Editing a nanobody against a Kazal-like domain

The starting design is a 114-residue nanobody that sits against its target, a Kazal-like domain-containing protein from Roseibacillus sp., using all three CDR loops and a face of its framework. The structures and binding effects described here are computed predictions, and none was measured in an experiment.

The target sequence, which may be one domain of the protein: MAAAAGVNILQQGKCLLEGECNTNADCDAADYCFSEDGCNRQGVCQPRPQFCTREFRPVCGCDGRTYSNACAAARAGVNVASEGECPLVRGP

The starting binder: QVQLVESGGGLVQVGGSLRLSCVVSGSISYISMIGWYRQAPGKRREMVADILDDGTTIYAGSVKGRFTISRDNAKKTSYLQMNNVKPEDTGVYYCRLMSAIIYWGQGTQVTVSS

Predicted starting complex, target first:
Amino acid sequence: MAAAAGVNILQQGKCLLEGECNTNADCDAADYCFSEDGCNRQGVCQPRPQFCTREFRPVCGCDGRTYSNACAAARAGVNVASEGECPLVRGP
Amino acid sequence: QVQLVESGGGLVQVGGSLRLSCVVSGSISYISMIGWYRQAPGKRREMVADILDDGTTIYAGSVKGRFTISRDNAKKTSYLQMNNVKPEDTGVYYCRLMSAIIYWGQGTQVTVSS
């Protein structure tokens, strides 16, 4: 199976190609498992940003935390679940 | 749909120059940063240059003084001018755009020949 860089279609249960990942642990510590299409999906190891703007354009990370911008989430090794602040968790 | 299309890659002689372009197509509300990364076979993808929306530029030490990043916000395009290229500059060059989410291009091959 040939996987081109930037192709987001990966089959569940296949052996990982070089650079592919299921979790951050499959990547070098300076990288994280990046996925364009949401949380808990196969991705490609990508470098964590070393520098980010100070813009406040919040995003909700796949870990349920709000980040000040997408760059901050990526620096933490976290994919973006949605634009804007995370929704409040409503208790019972 | 937002797409990043890199172009300008190819074969270049040691000491030569090459200009890469990254065109952003589709509807995007803002661009915080556009950067260029590169990956040689068997190595991690590494930062080459970034340019922020305020014009601030950041370069990897290995390319300072040789490469220049710029952006044209009206054309939604970033450029990487590569001068005095070296064999270690060989690799696939990827455009990365930061907005509400992060977009990566498909990459363009640069091969520095002796």

Residues are numbered sequentially along each chain, not by an antibody scheme. In the binder's framework, Y37, R45 and W104 gather around target P47. R45 also hydrogen-bonds to target Q46, W104 rests on target F34 and Q46, and R44 forms salt bridges with target D28 and D31.

CDR1 lays Y30 against target R57 and M33 against target T53, while its S32 hydrogen-bonds to target E55. CDR2 places L52 on target T53, I58 on target F51, and D53 near the like charge of target E55. From CDR3, M98 meets target P49 and C71, and A100, I101 and I102 lie against target E83, V80 and F34, respectively. Each round edits the best design so far, called the template.

Round 1 makes the CDR3 edit M98W, which is predicted to destabilize the complex greatly. Methionine lies against target P49 and C71; tryptophan keeps both and also reaches A70 and A74 on the target's helix. Touching more of the target does not guarantee a better fit, and the rigid indole may be too bulky for a site that accommodates a flexible chain. The template keeps M98.

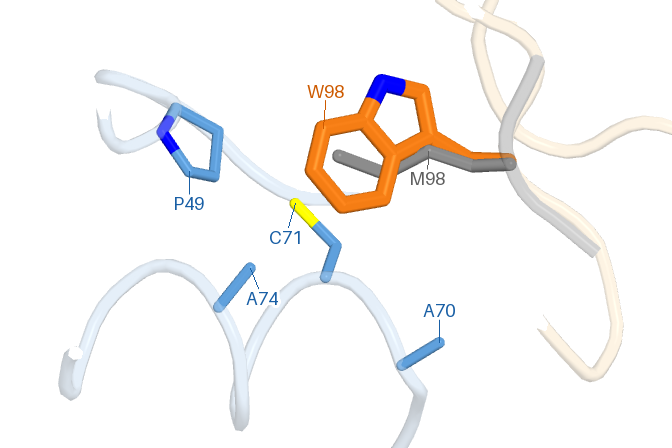
Binder edit M98W, with the old side chain in gray, the new one in orange, and target P49, A70, C71 and A74 in blue. Each close-up shows one of several predicted models, with close polar atoms joined by dashes; only those that persist from model to model count as bonds in the text.

In round 2, I58R in CDR2 leaves the predicted stability about the same. Both side chains rest on target F51. Arginine has a long hydrocarbon stem beneath its charged tip, which plausibly stands in for isoleucine against the aromatic ring. With nothing gained, the edit is set aside.

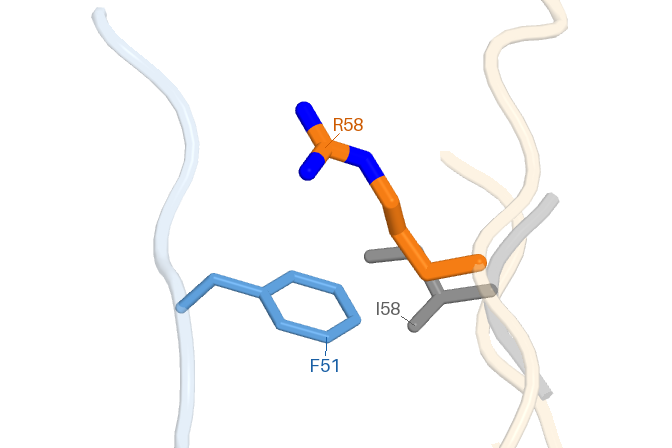
Binder edit I58R beside target F51.

Round 3 combines I101G + I102V in CDR3, and the predicted result is a far less stable complex. The isoleucines had covered target V80 and F34. Now the binder adopts a different pose, in which G101 only grazes target R57 and A70 and V102 scarcely reaches A70. Removing hydrophobic bulk probably loosens the loop's hold, though neither edit is tested alone. Both isoleucines stay.

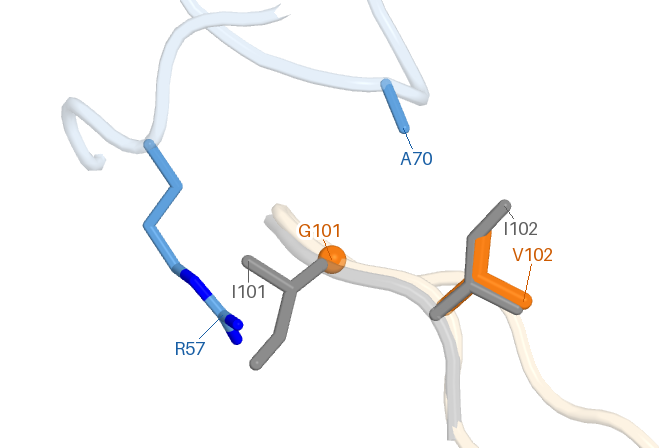
Binder edits I101G + I102V near target R57 and A70, with the old binder laid onto the new pose.

Round 4 makes the CDR2 edit L52I, which is predicted to stabilize the complex. The residue lies against target T53 before and after, so the contacts alone do not explain the gain. Isoleucine is the same size as leucine but branches closer to the backbone, and that shape may sit more comfortably against the threonine. L52I enters the template.

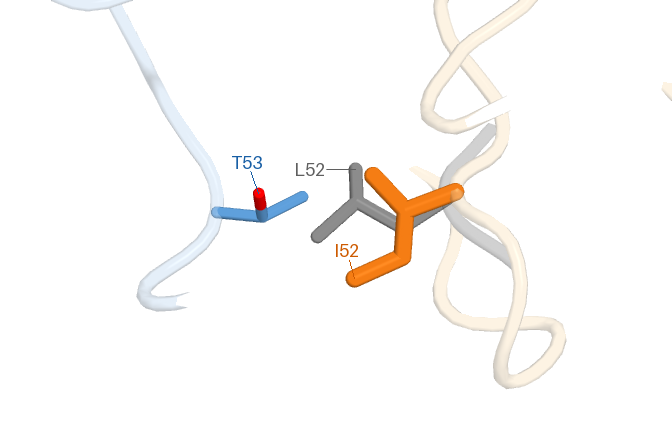
Binder edit L52I beside target T53.

With A100H in CDR3, round 5 produces essentially no change in predicted stability. Histidine leans on target E83, as alanine did. Elsewhere, binder R45 gains packing against target Q46, while binder S32 loses its hydrogen bond to target E55, changes that may offset each other. The template retains alanine.

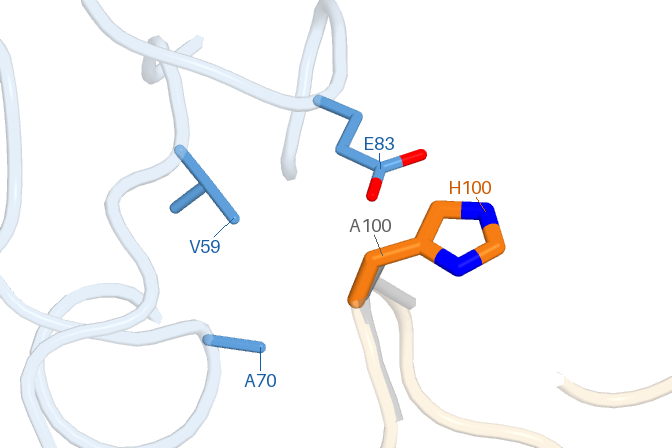
Binder edit A100H among target V59, A70 and E83.

Round 6 tries A100L at the same position and is predicted to destabilize the complex severely. The partner is still target E83. Size alone is an unlikely cause, since histidine is tolerated. Perhaps a branched, nonpolar side chain suits the surroundings of this acidic residue less well than a flat, polar ring, but the contacts do not settle the matter. A100 stays.

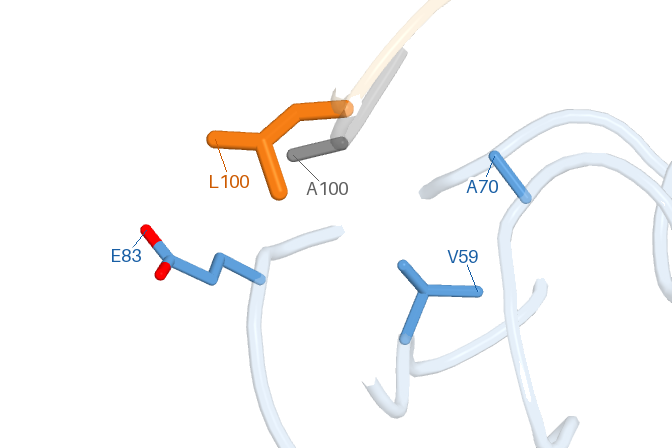
Binder edit A100L among target V59, A70 and E83.

Round 7 pairs M33T + S99L, and a large destabilization is predicted. In the template, M33 of CDR1 rests on target T53, and S99 of CDR3 only brushes target A70. The edited binder cannot be placed reliably, so there are no new contacts to interpret. Threonine could be too short or leucine too bulky, and this round cannot separate those possibilities. Neither edit is kept.

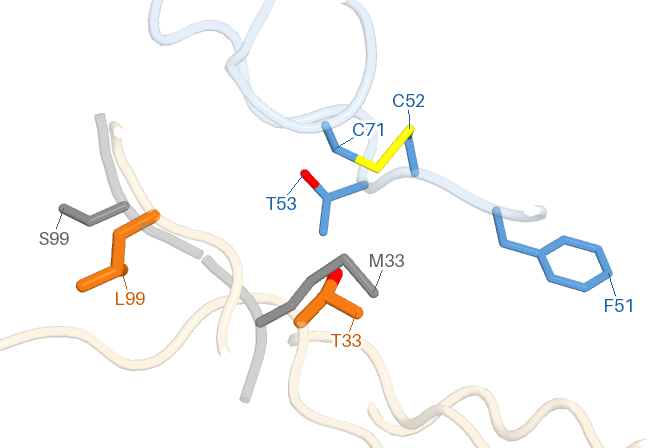
Binder edits M33T + S99L, shown with target F51, C52, T53 and C71.

In round 8, I58V + R96S is predicted to make the complex much less stable. Binder I58 had been lying on target F51, while R96 in CDR3 made only glancing contact with target P49. Again the new pose is too uncertain to read. Valine offers the ring less surface, and the arginine might support the shape of its own loop, but either explanation is conjecture. The template is unchanged.

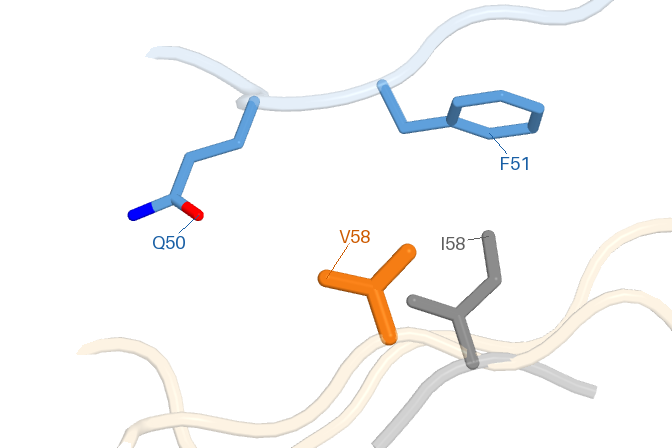
Binder edit I58V, shown with target Q50 and F51.

Round 9 introduces Y30D + A100F, which is predicted to destabilize the complex. In CDR1, D30 keeps tyrosine's contact with target R57 and adds a salt bridge to it, but also brings a negative charge near target E55. Binder F100 touches target R57 as well as E83, and the hydrogen bond from binder S32 to target E55 disappears. Repulsion may cancel the benefit of the salt bridge, or the nonpolar ring may be poorly suited to its site. Both edits are dropped.

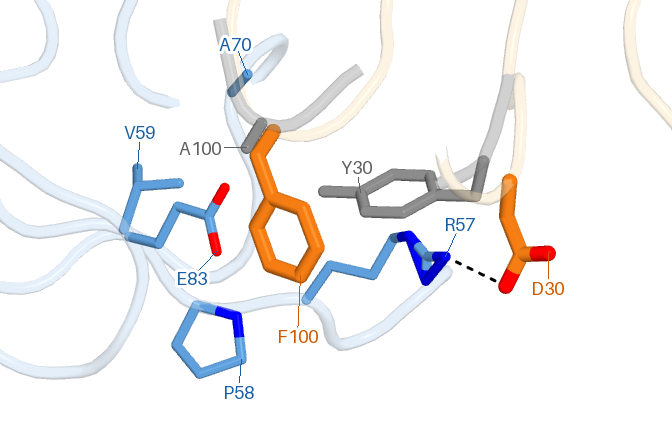
Binder edits Y30D + A100F with target R57, P58, V59, A70 and E83.

For round 10, the edits are Y30H + I58A, and the complex is predicted to be strongly destabilized. Binder H30 lies against target E55 and R57 and hydrogen-bonds to E55. A58 still touches target F51, now joined by binder D50 and I52, and binder R45 gains packing on target Q46. However, packing is lost between binder M33 and target T53, and between binder R44 and target D31. Alanine may cover F51 too thinly, although the histidine could share responsibility. Neither is carried forward.

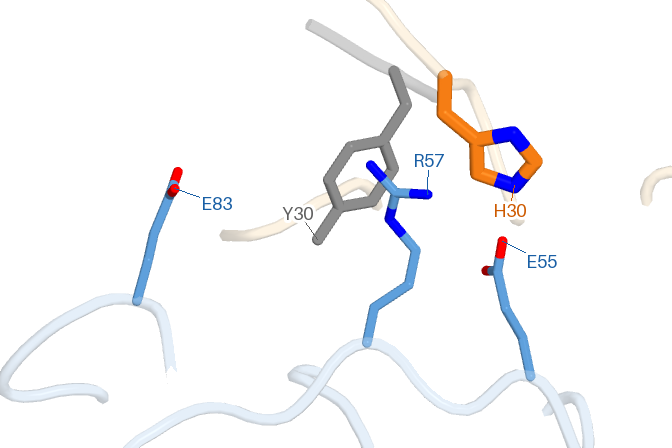
Binder edit Y30H near target E55, R57 and E83.

Round 11 tests M33Q in CDR1, and the prediction is a more stable complex. Where methionine simply rested on target T53, glutamine hydrogen-bonds to the backbone of target F51 and T53 and lies against target C71. Binder I52 and T56 also settle onto F51, while binder R44 loses packing against target D31.

Glutamine has roughly methionine's reach, but its amide can both donate and accept hydrogen bonds. The likely benefit is that it satisfies exposed backbone groups in this target loop. M33Q joins L52I in the template.

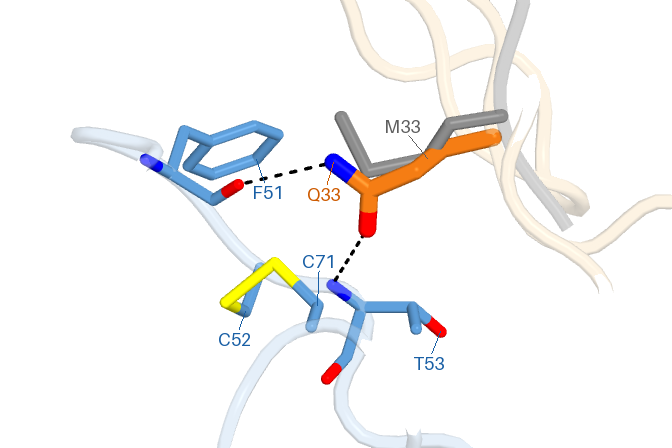
Binder edit M33Q with target F51, C52, T53 and C71.

The CDR2 edit T56S, in round 12, is predicted to be about neutral. Removing threonine's methyl group reduces its contact with target F51 to a light touch. That suggests this particular contact contributes little, and the template keeps T56.

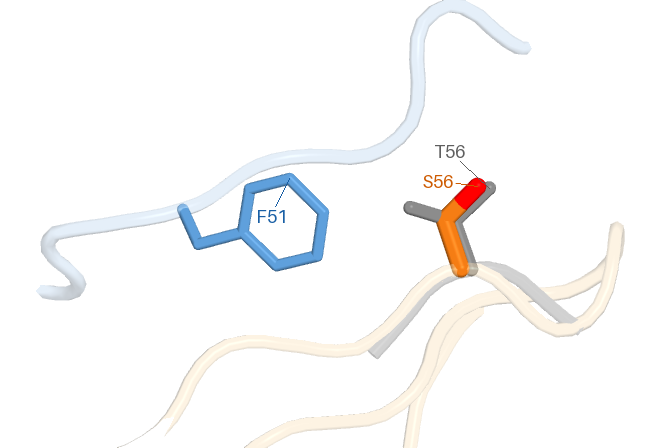
Binder edit T56S beside target F51.

Round 13 makes I58K, with no appreciable effect on predicted stability. Lysine takes isoleucine's place against target F51, and binder D50 also comes to rest on the ring. As with arginine, a long hydrocarbon stem seems an adequate substitute despite the charge at its end. The edit is not adopted.

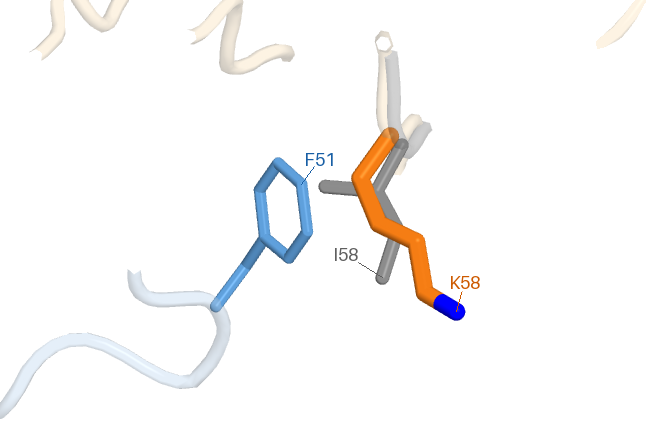
Binder edit I58K beside target F51.

In round 14, S99M + I102W in CDR3 is predicted to destabilize the complex sharply. Beforehand, S99 skims target A70 and I102 sits on target F34; afterward, no dependable pose emerges. Both edits add bulk, so crowding is a reasonable guess, but it cannot be assigned to either one. The template stands.

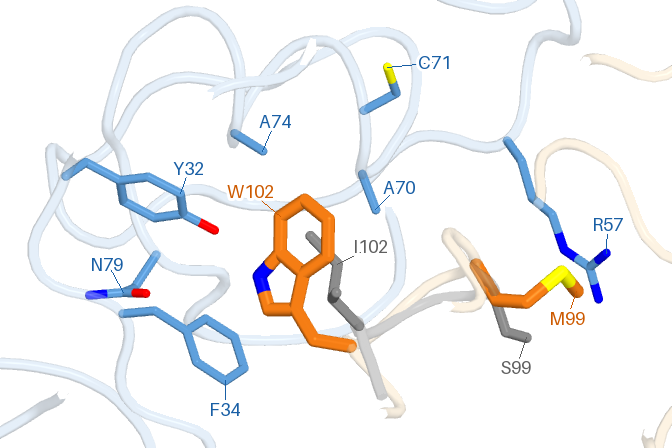
Binder edits S99M + I102W with target Y32, F34, R57, A70, C71, A74 and N79.

Round 15 tries D50L in CDR2, and predicted stability falls steeply. The aspartate hardly contacts target F51, and the leucine variant has no trustworthy placement, so the contacts leave the loss unexplained. Aspartate might help organize the neighboring binder loops through polar interactions that leucine cannot make. D50 stays, showing that a residue can matter with little direct contact.

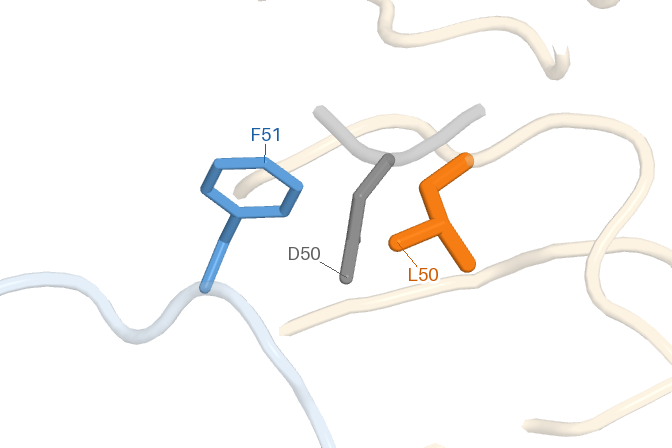
Binder edit D50L, shown with target F51.

Round 16 combines I58Y + M98I, which is predicted to stabilize the complex. Y58 keeps the contact with target F51, now ring against ring. I98 stays on target C71 but trades target P49 for A70. Binder Q33 gains packing on target C52 and T53, and binder framework residue M47 meets F51 as binder I52 and T56 withdraw from it. Aromatic packing, a compact fit against the helix, or both could account for the gain. The edits enter the template together.

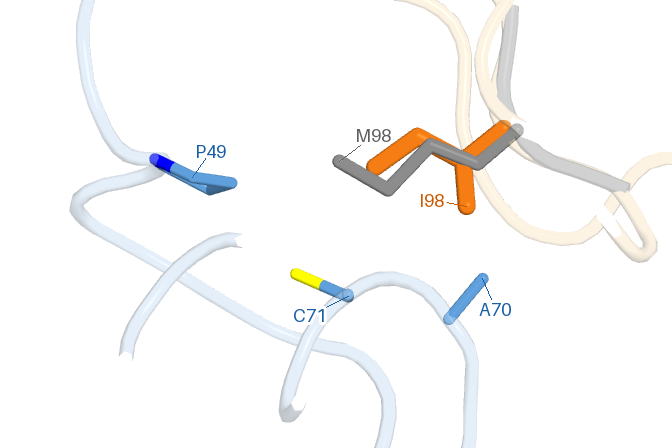
Binder edit M98I with target P49, A70 and C71.

The best design overall carries M33Q + L52I + I58Y + M98I. It is predicted to form a far more stable complex than the starting design, and its interface is modelled with confidence. Binder D53 now hydrogen-bonds to target T53, although it remains close to the like charge of target E55.

The final binder: QVQLVESGGGLVQVGGSLRLSCVVSGSISYISQIGWYRQAPGKRREMVADIIDDGTTYYAGSVKGRFTISRDNAKKTSYLQMNNVKPEDTGVYYCRLISAIIYWGQGTQVTVSS

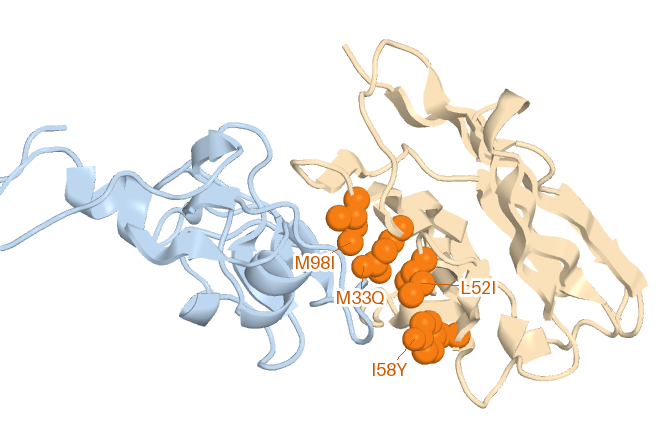
The whole final complex, with the target in pale blue, the binder in pale orange, and side chains that differ from the start as orange spheres.

Against this target, the predictions favor a binder that meets the loop from F51 to T53 with both hydrogen bonds and packing. On the binder, that means glutamine at 33 to reach the target's backbone, isoleucine at 52 against target T53, and a substantial side chain at 58 over target F51. Isoleucine, arginine and lysine serve about equally at 58, while tyrosine is favored in combination with isoleucine at 98, against the target's helix.

The favored designs also keep hydrophobic I101 and I102 on target V80 and F34, and Y30 on target R57, although these binder positions are only edited in pairs. The framework supplies Y37, R45 and W104 around target P47, and a positive R44 beside target D28 and D31. Those contacts are present at both start and finish, but their importance is untested.

The predictions argue against tryptophan at binder position 98, leucine in place of D50, and leucine at 100, where alanine or histidine fits. With less certainty about the individual edits, they also discourage shrinking 101 and 102 together or enlarging 99 and 102 together. Throughout, they favor side chains that match the local shape and polarity over those that merely touch more of the target.